# Antibody Fv designs against a Planctomycetota M67 family metallopeptidase

Target, an M67 family metallopeptidase from a Planctomycetota bacterium: MLEVARSIYEEMVAHAERAYPDECCGVMVGRLLGETNRVERIFEAANVAEVRRRDRFEMDPGGILVADGWARANGMDVVGFYHSHPDHPPVPSATDNERARPGFHDGYSFLILSIQKGKHAGGRSWTLSGDRLADEPLQIVAGR

Starting Fv, numbered sequentially along each chain: VH: EVQLVESGGGLVQPGGSLRLSCAASGFPLRLYPIHWVRQAPGKGLEWVASIPTFRGKTYYADSVKGRFTISADTSKNTAYLQMNSLRAEDTAVYYCAREDFYTGMGYWGQGTLVTVSS VL: DIQMTQSPSSLSASVGDRVTITCRASQSINNYLAWYQQKPGKAPKLLIYSADDLQSGVPSRFSGSRSGTDFTLTISSLQPEDFATYYCQQYKSKLLTFGQGTKVEIK

The predicted pose of the binder on its target:
């Protein structure tokens, strides 16, 4: 399950809307609490894809380094990643499923934000189950 | 810049032990799967072992299972391959490689030679 | 285990030739296939991932394709620097496997 404060969810939405019509991406940092990934902070990452930026992304490793460094300094972990689907539903693309791999992506939450005509149209969270991404509960919570 | 540097290779007797190191820089080791791949002289590439991201488990080729152990020390940003009960057929150059997000093994070290001989 | 059968084991070609190397998986691996180039004394270099996606910095004369469990690496116009051994590798399984390799020699 992915748990995120509304204010943090809105930060990711704002990033995705600014990047439209390109895919955006970023890192979710927080705590693993049993089966729940609880997001405490996000870090925007540059999409460094050279081609097909509207339907794929390649996350800048510098952004991951910054997020991991901050997480360790604050007793936290990287708990997942987010990216946007311009003009598509918040469901893994064929590319997303092809890239998800057992042993590499286990335990992370993958939040996908749908941005239709430049506006947030929904979000769903996914986790690796076997060799494909499976829906997991997304809980957007008020503060505390 | 992303870099992987293997060390710890050398000459060892059959039945002996050796520990290889893979020092990573330019990226947090714990976020990427690390693989050991070996190449015997004049032969092709053979995958040996994998250590995945946090929560995953280690995997081994049948030829080394029970004898080799892959591990990592994230505080030192370094992966290890502990090789026990070494045999002549384990003689090879040993590479460590990082599996990238959404790609294959995009980054490789220079390799370290292990020679198992009397 | 997923077996990768690579062919040919070696070939000779001239600069400018179109070169084709094939790799067959023993079962479905979807698009989880990579191609590597290795020159003597050097570590392998990733060329192609996801069967047909070109790695950044790799010349466009390299391409990959898939038909079912059959995969092809093509060099459209062989250059002197393409003299190397080429490997396919599946990464669908947690137990990774490489093809036997194809040595490309320039006549």
């Amino acid at each position: 399950m992915l748990e995120v404060a509304r204010s943090i969810y809105e930060e990711m939405v704002a990033h995705a809307e600014r990047a439209y019509p390109d895919e955006c991406c970023g890192v979710m940092v927080g705590r693993l609490l049993g089966e729940t990934n609880r997001v405490e902070r996000i870090f925007e990452a540059a999409n460094v894809a050279e081609v097909r930026r509207r339907d794929r992304f390649e996350m800048d490793p510098g952004g991951i380094l910054v997020a991991d460094g901050w997480a360790r300094a604050n007793g936290m972990d990287v708990v997942g990643f987010y990216h946007s689907h311009p003009d598509h539903p918040p469901v893994p693309s064929a590319t997303d499923n092809e890239r998800a791999r057992p042993g590499f992506h286990d335990g992370y939450s993958f939040l996908i934000l749908s941005i239709q005509k430049g506006k947030h149209a929904g979000g769903r969270s996914w986790t690796l189950s076997g060799d494909r991404l499976a829906d997991e509960p997304l809980q957007i919570v008020a503060g505390r | 810049e992303v870099q992987l540097v293997e060390s710890g290779g050398g000459l060892v007797q059959p039945g002996g032990s050796l520990r290889l190191s893979c020092a990573a820089s330019g990226f947090p080791l714990r976020l990427y799967p690390i693989h050991w791949v070996r190449q015997a002289p004049g032969k092709g590439l053979e995958w040996v072992a994998s250590i995945p991201t946090f929560r995953g488990k280690t995997y081994y080729a049948d030829s080394v299972k029970g004898r080799f152990t892959i591990s990592a020390d994230t505080s030192k940003n370094t992966a290890y391959l502990q090789m026990n009960s070494l045999r002549a057929e384990d003689t090879a150059v040993y590479y460590c490689a990082r599996e990238d997000f959404y790609t294959g093994m995009g980054y490789w070290g220079q390799g370290t030679l292990v020679t198992v001989s009397s | 285990d997923i077996q990768m059968t690579q062919s040919p084991s070696s070939l000779s070609a001239s600069v400018g030739d179109r070169v084709t190397i094939t790799c067959r998986a023993s079962q479905s691996i979807n698009n989880y296939l990579a191609w590597y180039q290795q020159k003597p004394g050097k570590a392998p270099k990733l060329l192609i991932y996801s069967a047909d996606d070109l790695q950044s910095g790799v010349p466009s004369r390299f391409s990959g394709s898939r038909s079912g469990t059959d995969f092809t690496l093509t060099i459209s116009s062989l250059q002197p620097e393409d003299f190397a051994t080429y490997y396919c590798q599946q990464y669908k399984s947690k137990l990774l496997t490489f093809g036997q390799g194809t040595k490309v020699e320039i006549k």

All structures and binding effects here were computed rather than measured, and they may be mistaken.

## Round 1: heavy-chain P52F

In this binder, heavy-chain P52F boosted predicted binding. The CDR-H2 proline had touched only target G103, whereas phenylalanine lay against R101, G103 and F104. The larger ring probably covered this target loop better, enough to offset the loss of heavy-chain T53's hydrogen bond to the target F104 backbone. This design became the template.

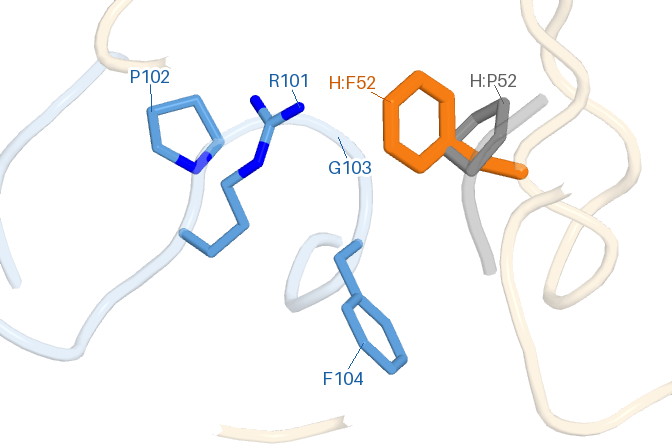
Heavy-chain P52F beside target R101, P102, G103 and F104, with the old side chain gray, the new one orange and the target blue. In every panel, a dashed line is a polar contact in that particular model; the text follows the consensus of the predictions, so the two can differ.

## Round 2: light-chain K92Y and L96Y

Put simply, light-chain K92Y with L96Y was predicted to make the binder stick far less tightly. In CDR-L3, K92 had formed a salt bridge with target D131, and L96 had grazed target R101. The variant could not be placed reliably on the target, so lost charge and added bulk remained only possible explanations. The template was unchanged.

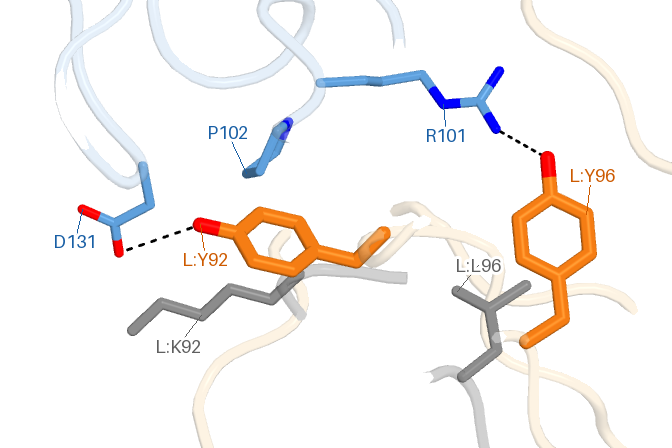
Light-chain K92Y and L96Y with target R101, P102 and D131.

## Round 3: heavy-chain P28A, R55S and Y102F

Heavy-chain P28A, R55S and Y102F versus the template: much weaker predicted binding. P28 in CDR-H1 had rested on target L65. R55 in CDR-H2 had touched target L32 and hydrogen-bonded to the G107 backbone, while Y102 in CDR-H3 had met target F57, R99 and H105. Each edit trimmed a contacting side chain, but no dependable model of the complex emerged to show which mattered. All were dropped.

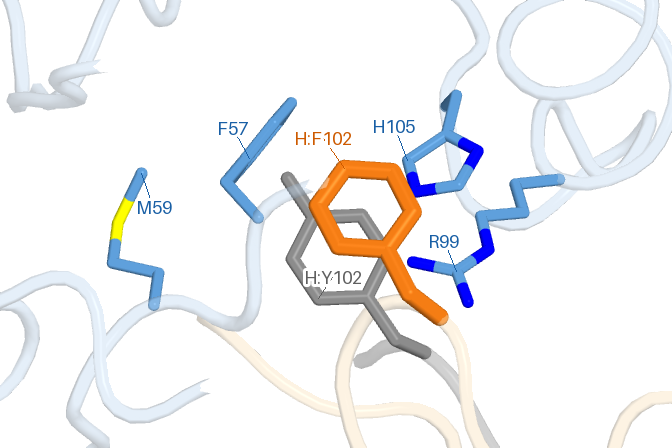
Heavy-chain Y102F with target F57, M59, R99 and H105.

## Round 4: heavy-chain L31I and F54M

When heavy-chain L31I and F54M were made, computed binding went up. In CDR-H1, L31 had touched only target D68, and isoleucine added the helix residues I64 and L65. In CDR-H2, F54 had lain on target D106, G107 and Y108, while methionine met V78 and Y108. Heavy-chain R55 also gained a hydrogen bond to the target V78 backbone. Better coverage of the hydrophobic helix face plausibly helped, though the edits were not separated. Both entered the template.

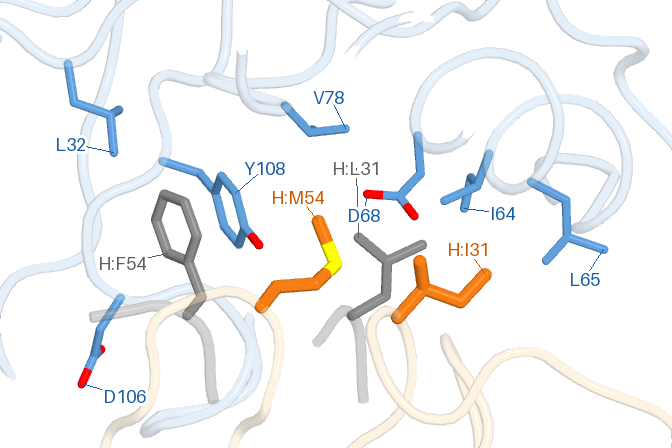
Heavy-chain F54M and L31I with target L32, I64, L65, D68, V78, D106 and Y108.

## Round 5: heavy-chain R30H and F101M, light-chain K94S

With heavy-chain R30H and F101M and light-chain K94S, the design likely ranked far below the template as a binder. Histidine at CDR-H1 position 30 replaced an awkward like-charge approach to target R72 with a hydrogen bond, but gave up the salt bridge to D68. Serine in CDR-L3 kept target P102 but lost G103 and the salt bridge to D106. Methionine in CDR-H3 touched target I64 and F104, as phenylalanine had. The lost charge pairs were the most visible suspects, and the template stayed.

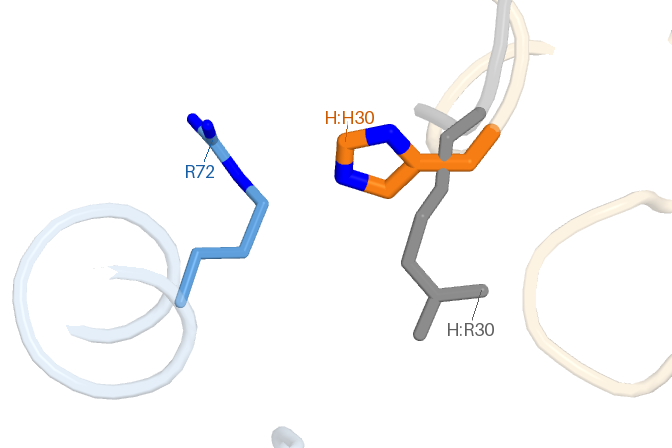
Heavy-chain R30H near target R72, with the old binder laid onto the new pose.

## Round 6: light-chain Y32W and D52S

In this binder, light-chain Y32W with D52S left predicted binding about the same. Y32 in CDR-L1 had hydrogen-bonded to the backbone of target N97 and A100. Tryptophan bonded to the E98 backbone instead, kept touching E98 and P102, and exchanged contact with A100 for D131. Neither residue at CDR-L2 position 52 consistently met the target. The pair was not adopted.

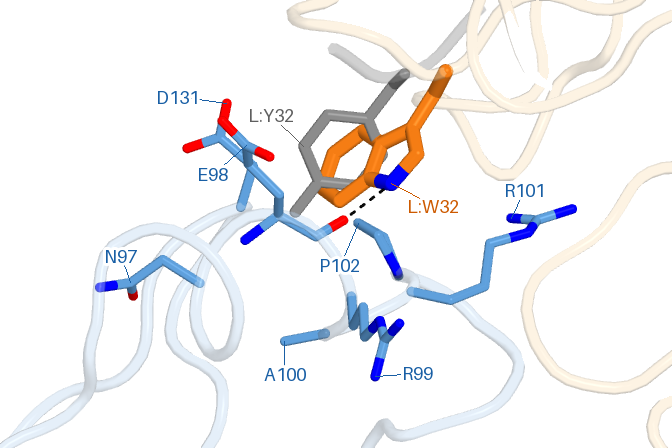
Light-chain Y32W with target N97 through P102 and D131.

## Round 7: light-chain Y32W

Put simply, light-chain Y32W alone made the binder stick less tightly in the prediction. Tryptophan covered target E98, A100 and P102, as tyrosine had, but again traded the N97 and A100 backbone bonds for a bond to E98. This time it missed D131, so the trade may have gone uncompensated. The contacts did not explain how D52S had made a difference in round 6. The template kept tyrosine.

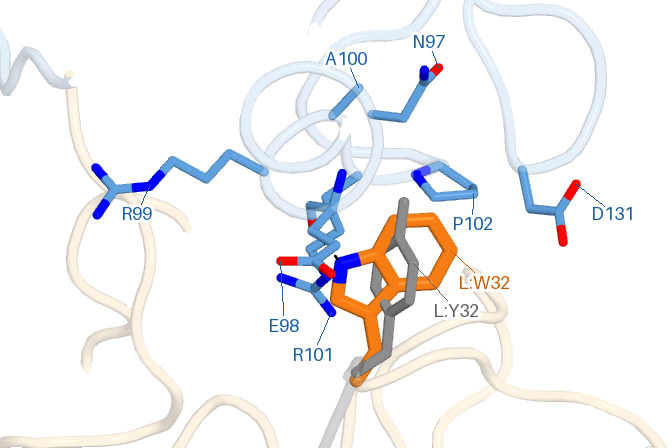
Light-chain Y32W beside target N97, E98, R99, A100, R101, P102 and D131.

## Round 8: heavy-chain F101L and G104I, light-chain Y32W

Heavy-chain F101L and G104I plus light-chain Y32W versus the template: stronger predicted binding. In CDR-H3, leucine kept target I64 and F104 and added P61, while isoleucine brushed target R101 where glycine had made no lasting contact. Tryptophan bonded to the target E98 backbone and lay against R101, P102 and D131. Heavy-chain Y102 gained contact with target E58 and a hydrogen bond to the M59 backbone, although light-chain K92 lost its salt bridge.

Since Y32W had been unfavorable alone, the gain probably came from the CDR-H3 edits or their interplay with it. All three joined the template.

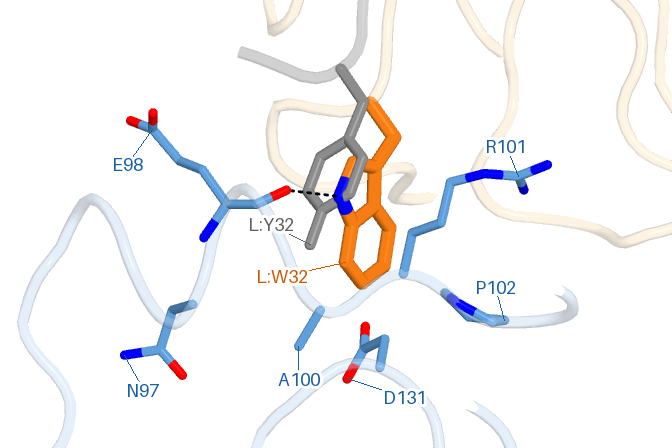
Light-chain Y32W with target N97, E98, A100, R101, P102 and D131.

## Round 9: heavy-chain M54F and L101D, light-chain W32Y

When heavy-chain M54F and L101D and light-chain W32Y were made, predicted binding fell sharply. Methionine had by now settled on target I64, D68 and V78, and phenylalanine turned back to G107 and Y108. Aspartate kept target F104 but lost P61 and I64. Tyrosine bonded to the target A100 backbone instead of E98 and lost R101. Placing a charge beside a hydrophobic patch was a plausible cost, though the reversions could also have contributed. None was kept.

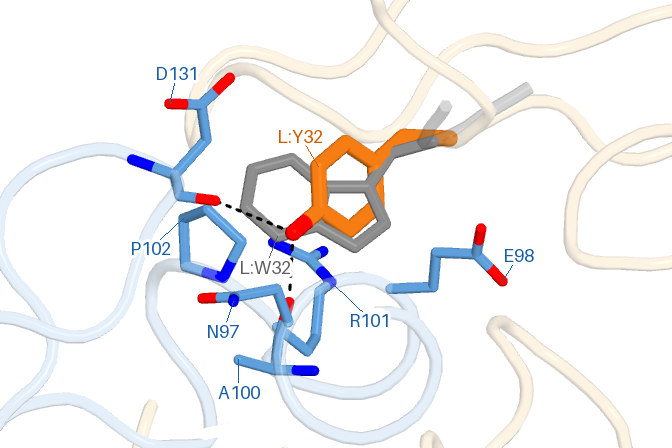
Light-chain W32Y with target N97, E98, A100, R101, P102 and D131.

## Round 10: heavy-chain R30P and I31M

With heavy-chain R30P and I31M, the design was expected to rank well below the template as a binder. Proline still touched target R72 but could not pair with D68. Methionine kept target I64 and reached D68, V78 and F81, abandoning P61 and L65. Touching more residues apparently did not make up for the lost salt bridge and helix contacts. The template stood.

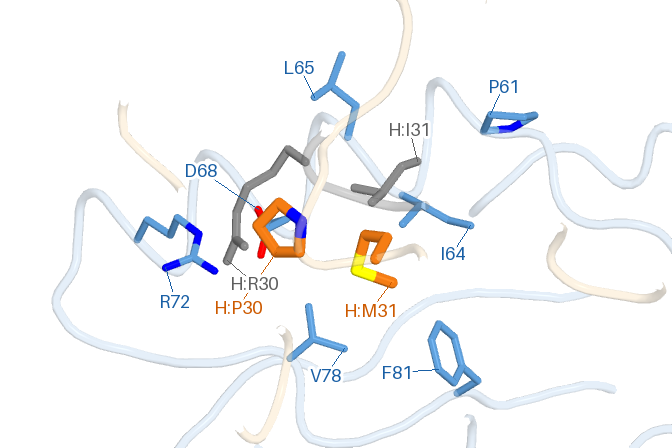
Heavy-chain I31M and R30P with target P61, I64, L65, D68, R72, V78 and F81.

## Round 11: heavy-chain R30Y and R55K, light-chain N31D

In this binder, heavy-chain R30Y and R55K with light-chain N31D greatly reduced predicted binding. R30 had paired with target D68, and R55 had touched Y108 and bonded to the V78 and D106 backbones. N31 in CDR-L1 had only skimmed target E98. The variant's placement was too uncertain to interpret. On chemical grounds, tyrosine removed a charge pair, lysine offered fewer hydrogen-bond donors, and aspartate risked repelling E98. The edits were discarded.

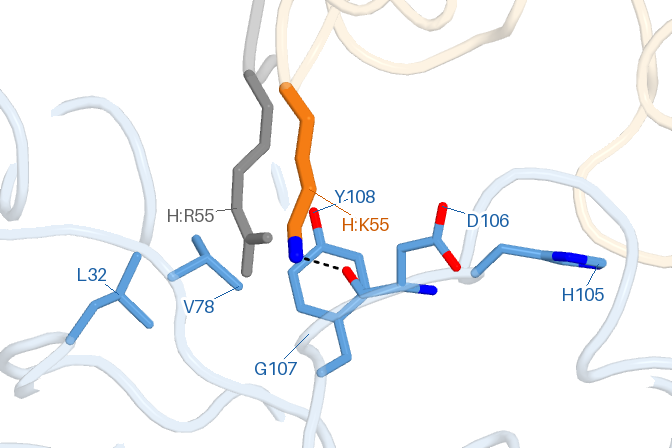
Heavy-chain R55K with target L32, V78, H105, D106, G107 and Y108.

## Round 12: heavy-chain I31Y and H35Q, light-chain N30R

Put simply, heavy-chain I31Y and H35Q with light-chain N30R gave a far looser predicted grip. Tyrosine hydrogen-bonded to target D68 but left P61, I64 and L65, and heavy-chain R30 lost its D68 salt bridge. Glutamine in CDR-H1 lost histidine's faint contact with target R101. Arginine in CDR-L1 kept the bond to the target D131 backbone and added a salt bridge with that residue. These polar gains seemingly could not replace the helix contacts, and the template was retained.

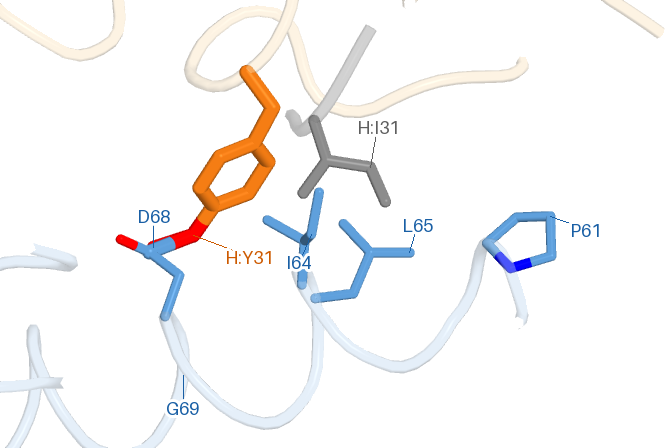
Heavy-chain I31Y with target P61, I64, L65, D68 and G69.

## Round 13: heavy-chain H35Y and light-chain D53Q

Heavy-chain H35Y and light-chain D53Q versus the template: roughly equivalent in predicted binding. Tyrosine rested on target F104 rather than grazing R101, and glutamine in CDR-L2 removed a like-charge approach to target E98. Heavy-chain R55 and Y59 gained bonds to the target F104 and G103 backbones, respectively, but light-chain W32 and Y91 lost interactions with target R101. Gains and losses may have cancelled, and neither edit was carried forward.

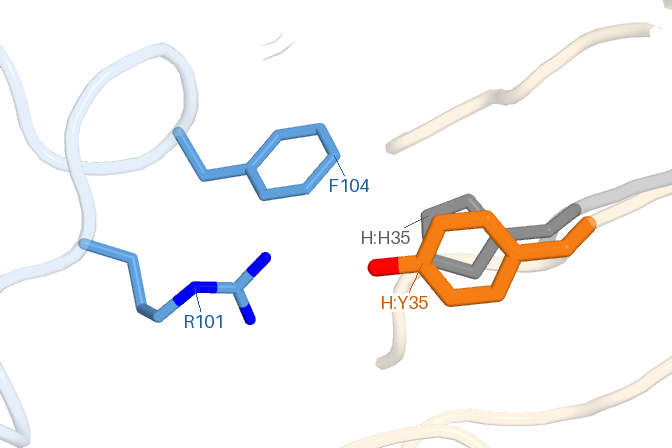
Heavy-chain H35Y with target R101 and F104.

## Round 14: heavy-chain K57L

When heavy-chain K57L was made, modelled binding rose. The CDR-H2 lysine had made no persistent contact, whereas leucine settled against target F104, a natural partner for a nonpolar side chain. Heavy-chain R55 and Y59 gained the same backbone bonds as in round 13. Light-chain W32 again lost target R101, but this time light-chain Y91 kept its bond there. Covering F104 without giving up that bond may explain the gain. This became the template.

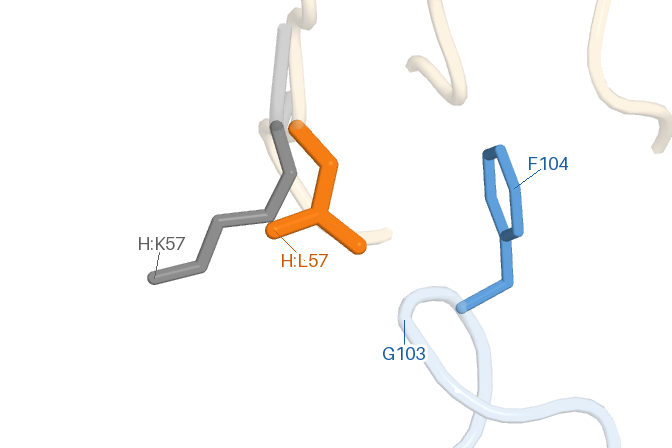
Heavy-chain K57L with target G103 and F104.

## Round 15: heavy-chain Y59E, E99P and Y102W

With heavy-chain Y59E, E99P and Y102W, the design likely ranked far beneath the template as a binder. Glutamate in CDR-H2 lost tyrosine's hold on target G103 and F104, and proline in CDR-H3 removed the salt bridge to target R101. Tryptophan kept target R99 but exchanged E58 and the M59 backbone bond for F57 and H105. The binder also shifted on the target, with heavy-chain I31 leaving P61 and L65. The damage was probably shared, and the template was unchanged.

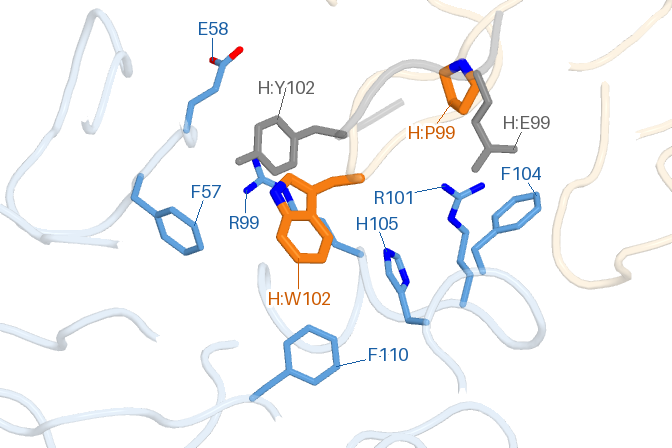
Heavy-chain Y102W and E99P with target F57, E58, R99, R101, F104, H105 and F110.

## Round 16: heavy-chain I31L

In this binder, heavy-chain I31L alone sharply reduced predicted binding. Isoleucine had covered target P61, I64 and L65, while leucine touched I64, D68 and V78. Heavy-chain R55 and L57 also lost their interactions with target F104. Because these side chains are isomers, shape was the likely cause: branching nearer the backbone seemed to suit this helix face. Methionine and tyrosine had likewise missed P61 and L65. Isoleucine stayed.

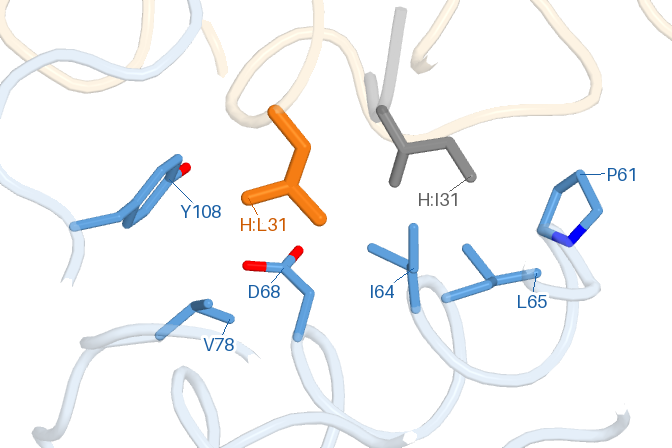
Heavy-chain I31L with target P61, I64, L65, D68, V78 and Y108.

## Round 17: heavy-chain Y102W

Put simply, heavy-chain Y102W was predicted to make the binder stick less tightly. Tryptophan kept target R99 and lay against M59 and F81, but lost E58 and the hydrogen bond to the M59 backbone. Extra ring area apparently did not repay tyrosine's polar fit. The decline was smaller than in round 15, suggesting that the other edits there had added to the cost. The edit was not kept.

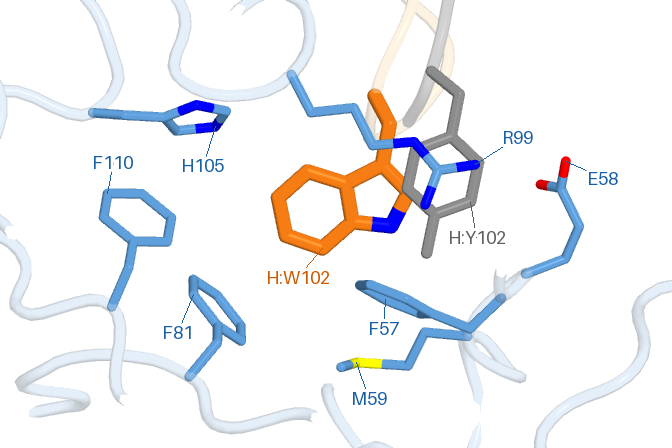
Heavy-chain Y102W with target F57, E58, M59, F81, R99, H105 and F110.

## The final design

The round 14 template was the best overall, with a confidently modelled interface and far better predicted binding than the start. It carried heavy-chain L31I, P52F, F54M, K57L, F101L and G104I, and light-chain Y32W.

Final sequence: VH: EVQLVESGGGLVQPGGSLRLSCAASGFPLRIYPIHWVRQAPGKGLEWVASIFTMRGLTYYADSVKGRFTISADTSKNTAYLQMNSLRAEDTAVYYCAREDLYTIMGYWGQGTLVTVSS VL: DIQMTQSPSSLSASVGDRVTITCRASQSINNWLAWYQQKPGKAPKLLIYSADDLQSGVPSRFSGSRSGTDFTLTISSLQPEDFATYYCQQYKSKLLTFGQGTKVEIK

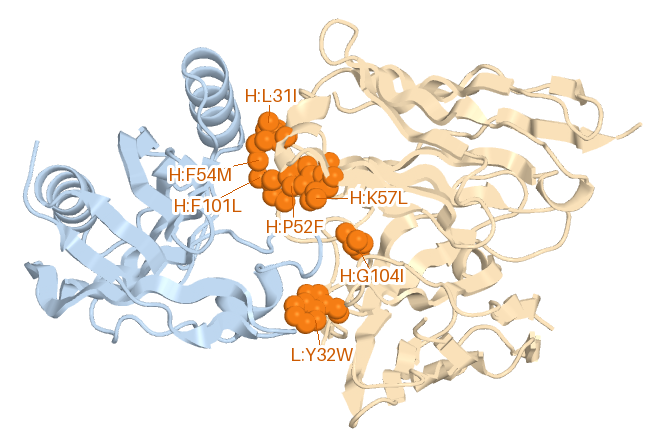
The final complex, with the target pale blue, the binder pale orange and the side chains that differ from the start as orange spheres.

## What this target wants

The predictions favored nonpolar coverage of two target patches. The helix face of P61, I64 and L65 was best served by isoleucine at heavy-chain 31, supported by methionine at 54 and leucine at 101. Target F104 was surrounded by heavy-chain P33, F52, L57 and Y59, with P52F and K57L each improving predicted binding alone.

Around these patches, the favored designs kept polar partners. Heavy-chain R30 paired with target D68, and heavy-chain E99 with target R101. Heavy-chain R55, Y59 and Y102 and light-chain W32 and Y91 hydrogen-bonded to the target backbone. Evidence for most of these came from contacts or combined edits, and tryptophan at light-chain 32 was favored only alongside the CDR-H3 changes.

The predictions argued most directly against leucine at heavy-chain 31 and tryptophan at heavy-chain 102. Less directly, they disfavored replacing heavy-chain R30 or R55, putting a charge at heavy-chain 101, and trading the hydrophobic helix contacts for new polar ones.